Reading a minibinder's interface with glutathione peroxidase

The starting design is a 72-residue minibinder that lays two helices against a glutathione peroxidase from Halomonadaceae. All structures and outcomes here are computed, and none comes from an experiment.

The target sequence: MKKIVATILVLAANSAWACPGYLDQTYRQLHSRDSINLCEAYEGQPMLVVNTASQCGFRGQFGELEELYQTYQDRGLAVVGFASDDFNQEADTEKEAADVCRVNYGVSFTMIAPTPVTGDNANPLFSMIRSQGEGPEWNFYKYVLNPEGALTASFPSRVAPSDEELVDAVESVLKQ

The starting design: QQDDDDEDELEEYLIFLRMVAFFLKRFRRARGAERERLLEEFLEEIEAFREDVERQRRMRERRRRRRRRRRQ

Predicted complex (target, then binder):
Amino acid sequence: MKKIVATILVLAANSAWACPGYLDQTYRQLHSRDSINLCEAYEGQPMLVVNTASQCGFRGQFGELEELYQTYQDRGLAVVGFASDDFNQEADTEKEAADVCRVNYGVSFTMIAPTPVTGDNANPLFSMIRSQGEGPEWNFYKYVLNPEGALTASFPSRVAPSDEELVDAVESVLKQ
Amino acid sequence: QQDDDDEDELEEYLIFLRMVAFFLKRFRRARGAERERLLEEFLEEIEAFREDVERQRRMRERRRRRRRRRRQ
Repeated sequence: MKKIVATILVLAANSAWACPGYLDQTYRQLHSRDSINLCEAYEGQPMLVVNTASQCGFRGQFGELEELYQTYQDRGLAVVGFASDDFNQEADTEKEAADVCRVNYGVSFTMIAPTPVTGDNANPLFSMIRSQGEGPEWNFYKYVLNPEGALTASFPSRVAPSDEELVDAVESVLKQ
Repeated sequence: QQDDDDEDELEEYLIFLRMVAFFLKRFRRARGAERERLLEEFLEEIEAFREDVERQRRMRERRRRRRRRRRQ
């Protein structure tokens, strides 16, 4: 019984903890009482992570991110936007922020309620990104995670979701 | 119609003013190569914003033309 229990726990532990701890986090969704755990939702899926603000000059990238999501969602790509006011360009209310991304730009991918993405108080996912020297310096930085949750590429604001180098990075993590 | 356009233009203006204000705040504290980098980033953001404003205006104009045709 002890060997069987230890074997089951190891297999269950490997299955349950294959997703990195920085993805095994629960976040409230933008303008909602609902929450999402990224590991529960997206374990084994490649992910594009973006820090956003609705009053940023790059806000047109919401539309391009939605187009990229629509192109790749059937191939397993998750897209997750992390709203943040760390660069002083987010709307004053979550309703306004949601109206911009969802109504004005048609965003249907997951949007997280405003959270720190810089500094020592960064949320766990952005704390991991920062620990690798890739922390965002502005809004609309983009981060490609492979199906194991490892960061494989990062892009500054000026690299649009439609740019070849970003699309190539996304293609490189999709399942064949 | 005119009231909707005026509100859209005001919002675009306020976003632009916030971009300028934040850029100037960072630029004043920066030195040397950091200033050049900040200016380049700011100009890229302004161009992206200008393109988005133009796209949004075209979308609003297409919607107005469709509404006028349905009323006839």

On the binder's first helix, E11 and I15 meet target Q55, M19 rests on target G57, F22 lies against target F87, N88 and W138, and R26 also reaches W138. On the second helix, R37 forms a salt bridge with target E137, and E41 lies near that same acid. Binder E44 touches target R158, while E45 sits among target G57, F58, Q89 and W138. Farther along, binder A48 meets target F58, F49 meets G57, and D52 meets G60 and Y105.

Each candidate carries substitutions in the binder and is compared with the working design, the best so far.

What happens when E45D shortens an acid on the second helix? The candidate is a far poorer predicted binder, with no reliable placement on the target. The glutamate hydrogen-bonds to target Q89, W138 and the backbone of G57. Aspartate keeps the charge but is one carbon shorter, so it plausibly cannot reach those partners together.

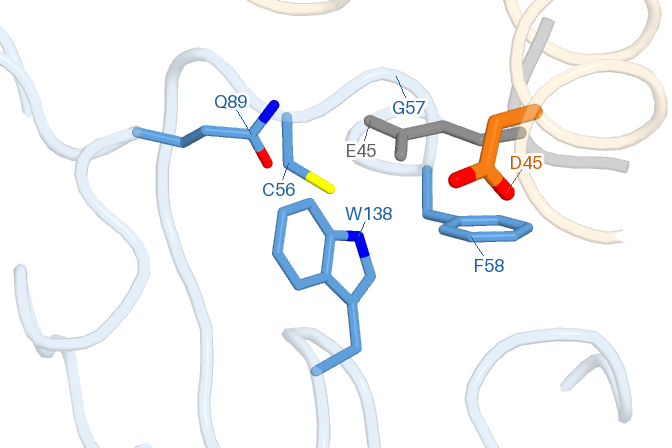
E45D laid onto the earlier pose near target G57, F58, Q89 and W138, with the old side chain gray, the new one orange and target residues blue. Dashes in these pictures mark polar contacts in a single prediction; the text counts only contacts that most of the models share.

How does E45L+Q56M, two hydrophobic replacements on that helix, fare? It is predicted to be very harmful, and the binder finds no dependable pose. Leucine cannot make the glutamate's hydrogen bonds, whereas binder Q56 only grazes target Y105. That makes position 45 the likelier cause, although this pair cannot separate the two.

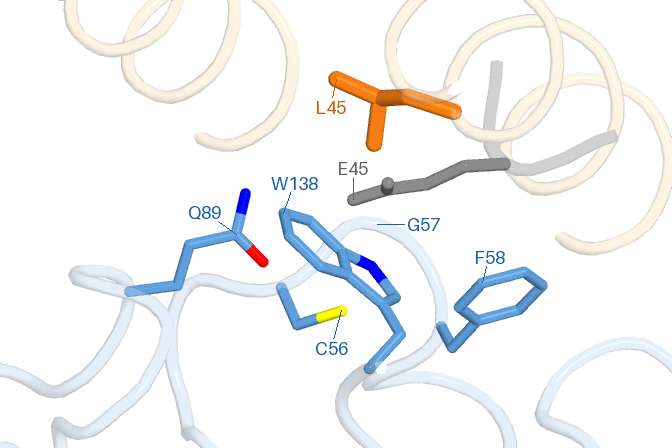
E45L beside target G57, F58, Q89 and W138.

What about R18K+E44Q, one substitution on each helix? The pair is predicted to be harmless, with no real gain. Binder R18 only brushes target Q55, N88 and E90, while the lysine hydrogen-bonds to Q55. Glutamine at 44 lies against target R158 just as glutamate does, suggesting that this contact does not need a negative charge.

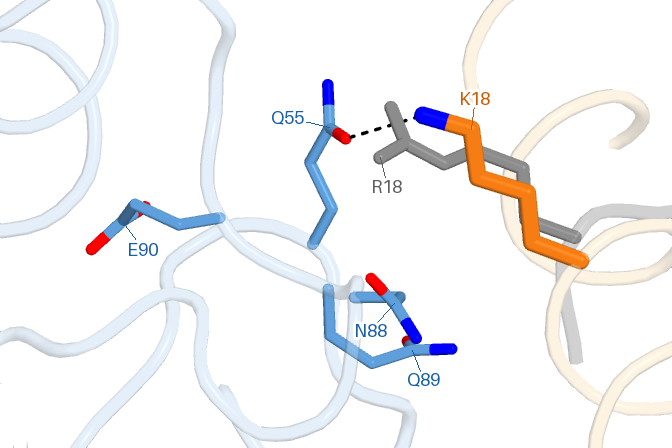
R18K with target Q55, N88, Q89 and E90.

Where does M19N+E45Y lead? It yields a much poorer predicted binder, whose position is too uncertain to read. Asparagine shortens the side chain that rests on target G57, and tyrosine puts a bulky ring where the glutamate makes its hydrogen bonds. Either could contribute, though the earlier results cast suspicion on position 45.

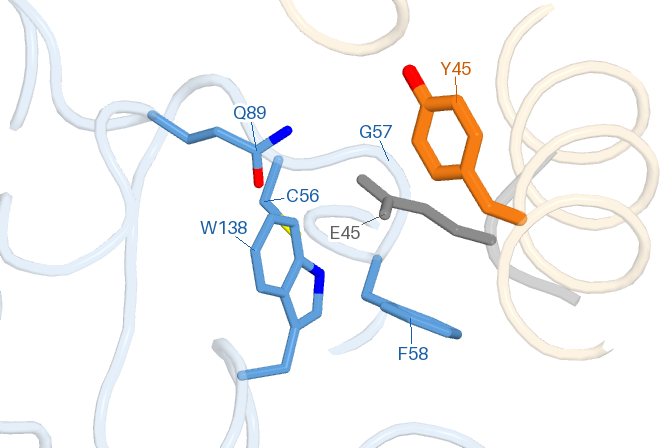
E45Y laid onto the earlier pose, among target G57, F58, Q89 and W138.

What does E11D do on the first helix? Predicted binding is essentially unchanged. The glutamate hydrogen-bonds to target Q55, and the shorter aspartate keeps no lasting contact. That bond appears dispensable, so the same shortening can have very different consequences at different sites.

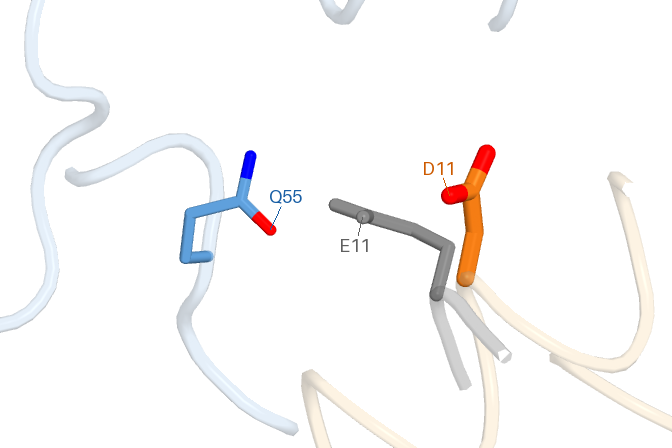
E11D near target Q55.

And E41M, which trades an acid on the second helix for a neutral side chain? This is a better predicted binder, and it becomes the working design. The glutamate holds a negative charge close to target E137, whereas methionine packs against that residue, so relief of repulsion is a reasonable explanation. Nearby contacts adjust too: binder M19 and F23 now lie against target W138, while R26 leaves it.

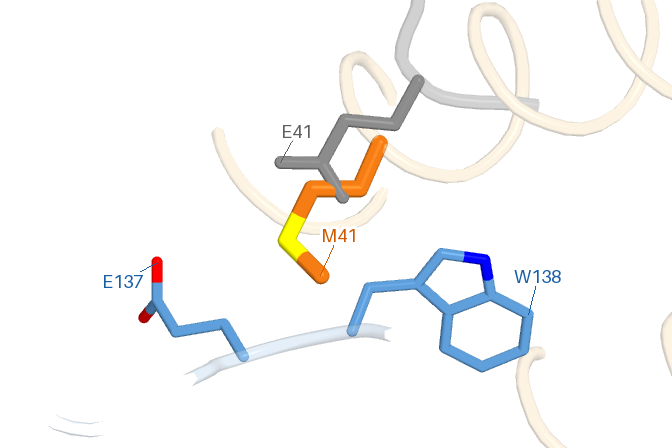
E41M next to target E137 and W138.

What comes of enlarging a side chain on each helix with I15Y+A48L? The pair is predicted to be harmful. Tyrosine keeps the isoleucine's contact with target Q55 and adds packing and hydrogen bonds at Q89 and E90. Leucine touches target G57 and F58, as the alanine does. Meanwhile binder R18 loses its hydrogen bond to target Q55, and binder E44 leaves target R158. The added bulk may unsettle the fit, but neither substitution can be blamed alone.

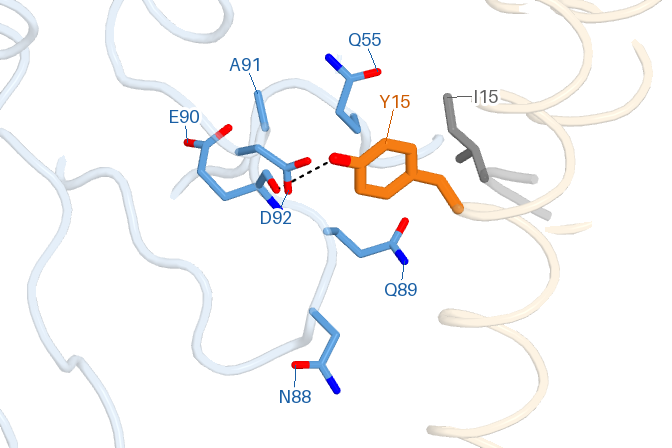
I15Y beside target Q55, N88, Q89 and E90.

Does R55A, farther along the second helix, make a difference? It is predicted to be harmless, and the working design stays as it is. The arginine only skims target G60 and Y105, and alanine has no consistent partner. A long charged side chain at this edge seems to add little.

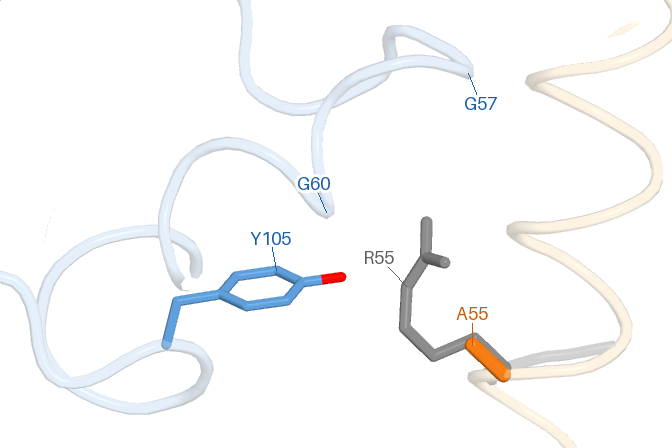
R55A near target G57, G60 and Y105.

How does a positive charge at position 41, M41K, compare? The prediction is level with that for methionine, which is retained. Lysine turns the packing contact with target E137 into a salt bridge and also lies against target W138. Since a neutral and a positive residue do equally well, the earlier gain probably comes mainly from removing the acid.

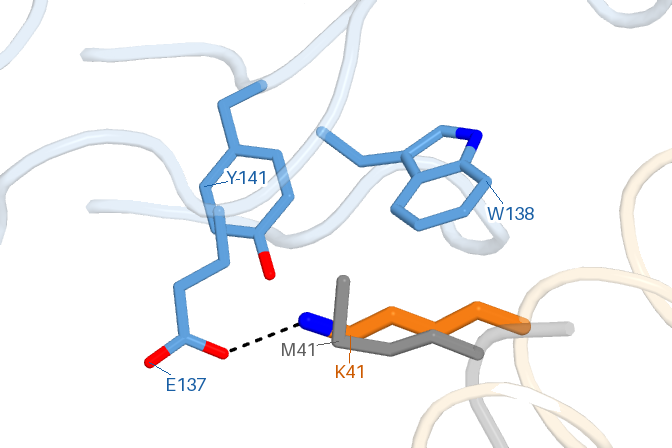
M41K with target E137, W138 and Y141.

What if E11Y puts an aromatic ring early in the first helix? The candidate is neither a better nor a poorer predicted binder. In the working design, E11 only brushes target Q55, while tyrosine hydrogen-bonds to both Q55 and target E96. Position 11 thus tolerates quite different residues, and extra hydrogen bonds there bring no evident reward.

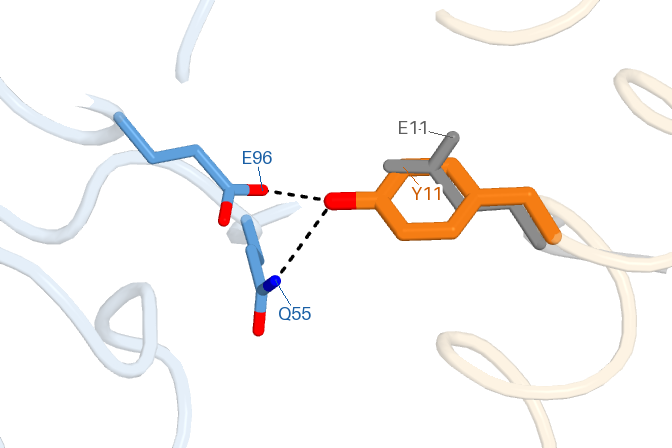
E11Y with target Q55 and E96.

What follows from M19Q+R31S, in the first helix and the loop after it? The result is a poorer predicted binder. Methionine lies against target W138, whereas glutamine only grazes target G57 and Q89. Binder F23 also loses W138, and binder M41 loses target E137. Neither residue at 31 keeps contact with the target, so the polar replacement at 19 is the likelier cause, though an effect of the loop cannot be excluded.

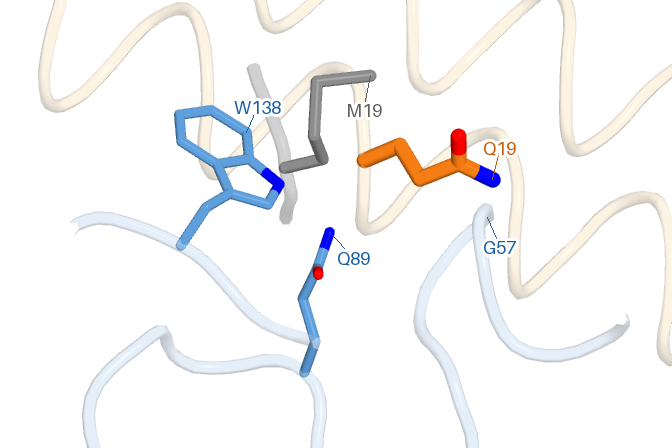
M19Q near target G57, Q89 and W138.

What is the effect of trimming a second-helix acid with D52A? It is predicted to be harmless but no help. In the working design, the aspartate touches target G57 and forms a salt bridge with target R59, and alanine keeps only packing against R59. Binder E12 picks up a salt bridge to that arginine, which may compensate.

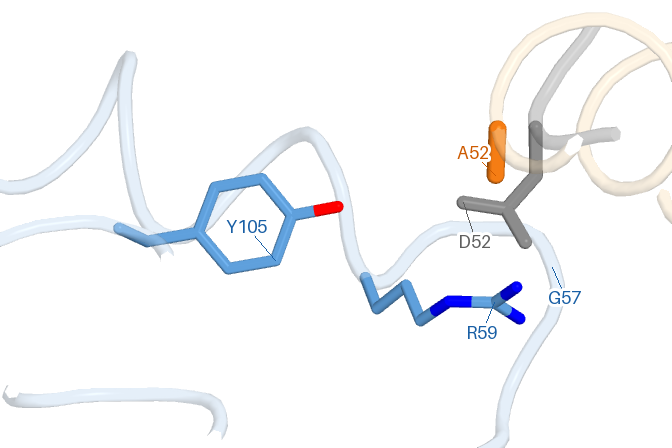
D52A beside target G57, R59 and Y105.

How do two smaller first-helix residues, R18K+F22V, perform? They are predicted to be helpful and are carried forward, joining E41M in the working design. Lysine keeps the arginine's hydrogen bond to target Q55 but not its packing on N88. Valine keeps the phenylalanine's contacts with target N88 and W138 while giving up F87. Binder R26 and M41 now meet W138 in place of M19 and F23, and binder E45 gains target C56. A smaller residue at 22 may let the helices settle differently around the tryptophan, but this candidate alone cannot divide the credit.

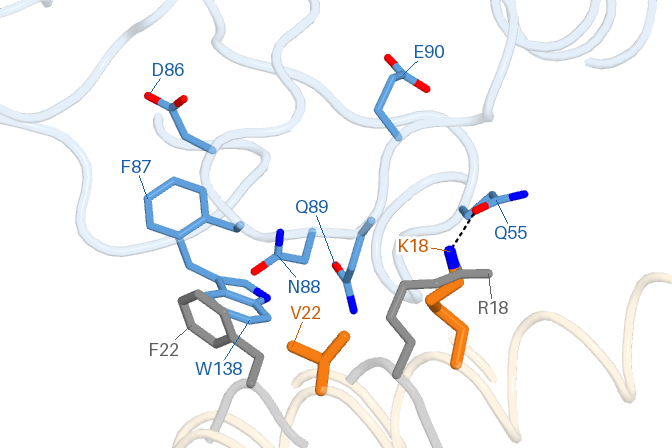
R18K+F22V with target Q55, F87, N88 and W138.

What does M19Q+Q56M do on this background? The prediction marks it as harmful. Both methionine and glutamine at 19 make only glancing contact around target G57 and Q89, and binder position 56 shifts from brushing target Y105 to brushing N104. These contacts do not explain the decline. M19Q has now appeared in two poorer candidates, which favors keeping methionine, although both carry another substitution.

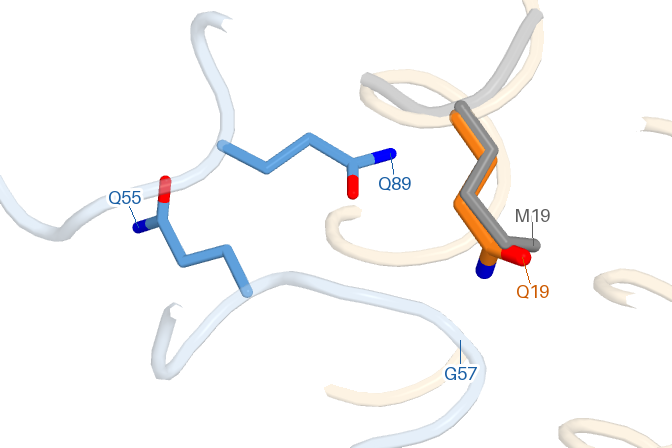
M19Q near target Q55, G57 and Q89.

What about changing neighbors together with E44D+E45K? This is a far poorer predicted binder, and no trustworthy pose emerges. Aspartate shortens the residue that meets target R158. Lysine reverses the charge at 45 and cannot accept hydrogen bonds from groups such as the ring NH of target W138. That is probably the larger problem, though the two effects are not separated.

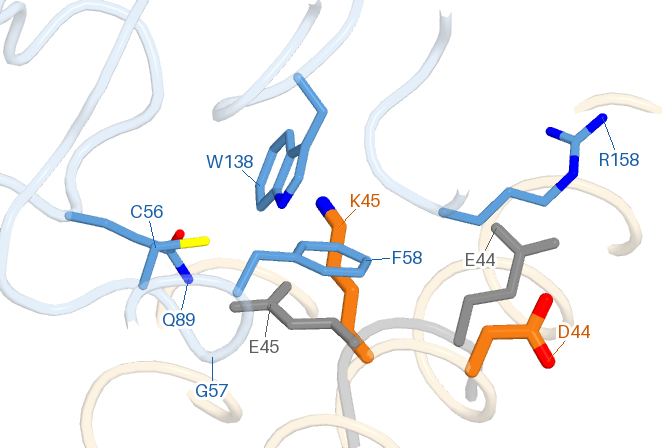
E44D+E45K laid onto the earlier pose, with target G57, F58, Q89, W138 and R158.

Where does D3E+K18R leave the design? Predicted binding stays about where it is. Neither acid at position 3 has a regular partner on the target. Arginine at 18 exchanges the lysine's hydrogen bond with target Q55 for bonds to the backbone of target N88 and E90, apparently an even trade.

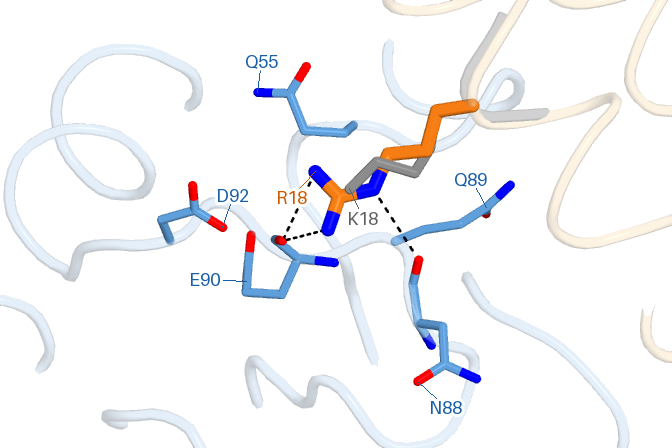
K18R among target Q55, N88, Q89 and E90.

What does E45L do by itself? It is predicted to be severely harmful. Leucine still packs against target F58 and W138, but the hydrogen bonds to Q89, W138 and the G57 backbone disappear. The binder shifts, with its R26 and M41 leaving target W138 and its E44 leaving target R158. Hydrophobic packing seems unable to replace the glutamate's polar anchoring.

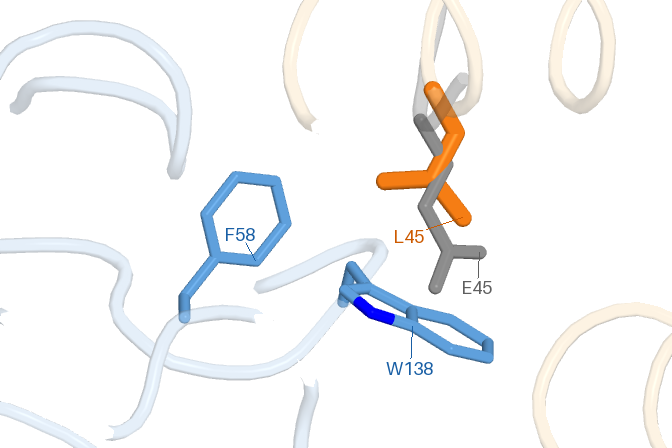
E45L with target F58 and W138, the old binder laid onto the new pose.

And K18R alone? It is predicted to be harmless, with no advantage, so lysine stays. Where lysine hydrogen-bonds to target Q55, arginine packs against it and bonds to the backbone of target E90. Because undoing R18K costs nothing evident, F22V is the probable source of the gain from R18K+F22V.

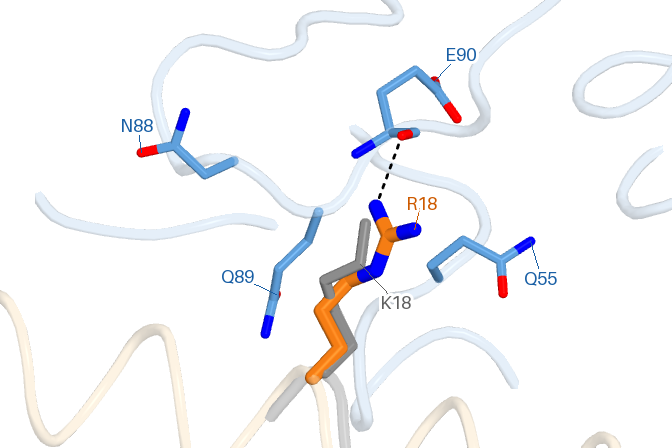
K18R beside target Q55, N88, Q89 and E90.

The best design overall carries R18K+F22V+E41M. It is a far better predicted binder than the start, and its interface is modelled with confidence.

The final design: QQDDDDEDELEEYLIFLKMVAVFLKRFRRARGAERERLLEMFLEEIEAFREDVERQRRMRERRRRRRRRRRQ

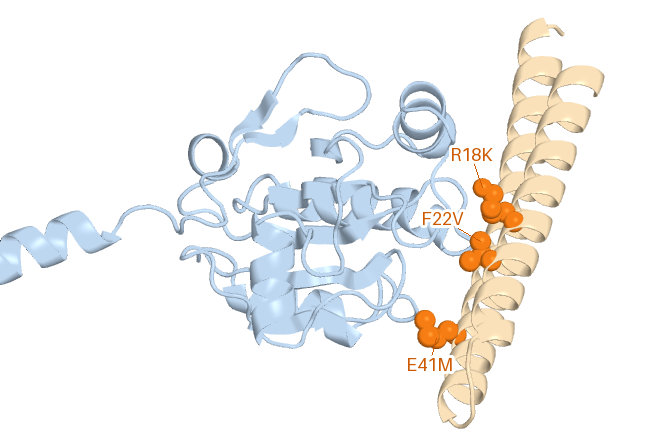
The whole final complex, with the target pale blue, the binder pale orange and the side chains that differ from the start shown as orange spheres.

What, then, does this target want from a binder? Above all, the predictions favor glutamate at binder position 45, long enough to hydrogen-bond with target Q89, W138 and the G57 backbone while lying against C56 and F58. Every candidate that replaces it fares far worse. Around that anchor, they favor methionine or lysine at 41, near target E137, and the compact valine at 22, against target N88 and W138. Binder R26 also covers W138, R37 pairs with target E137, and F49 meets target G57, though none of these three is tested by substitution.

The edges look more forgiving. Lysine and arginine serve equally at binder position 18, and the changes tried at 11, 52 and 55 matter little. The predictions argue against any of the tested replacements for E45 and against an acid at 41. More tentatively, they discourage a polar residue at 19 and enlarging 15 and 48 together. Added contacts do not guarantee a better predicted binder, and the gains here come with losing a like charge and shrinking a side chain while the anchor stays intact.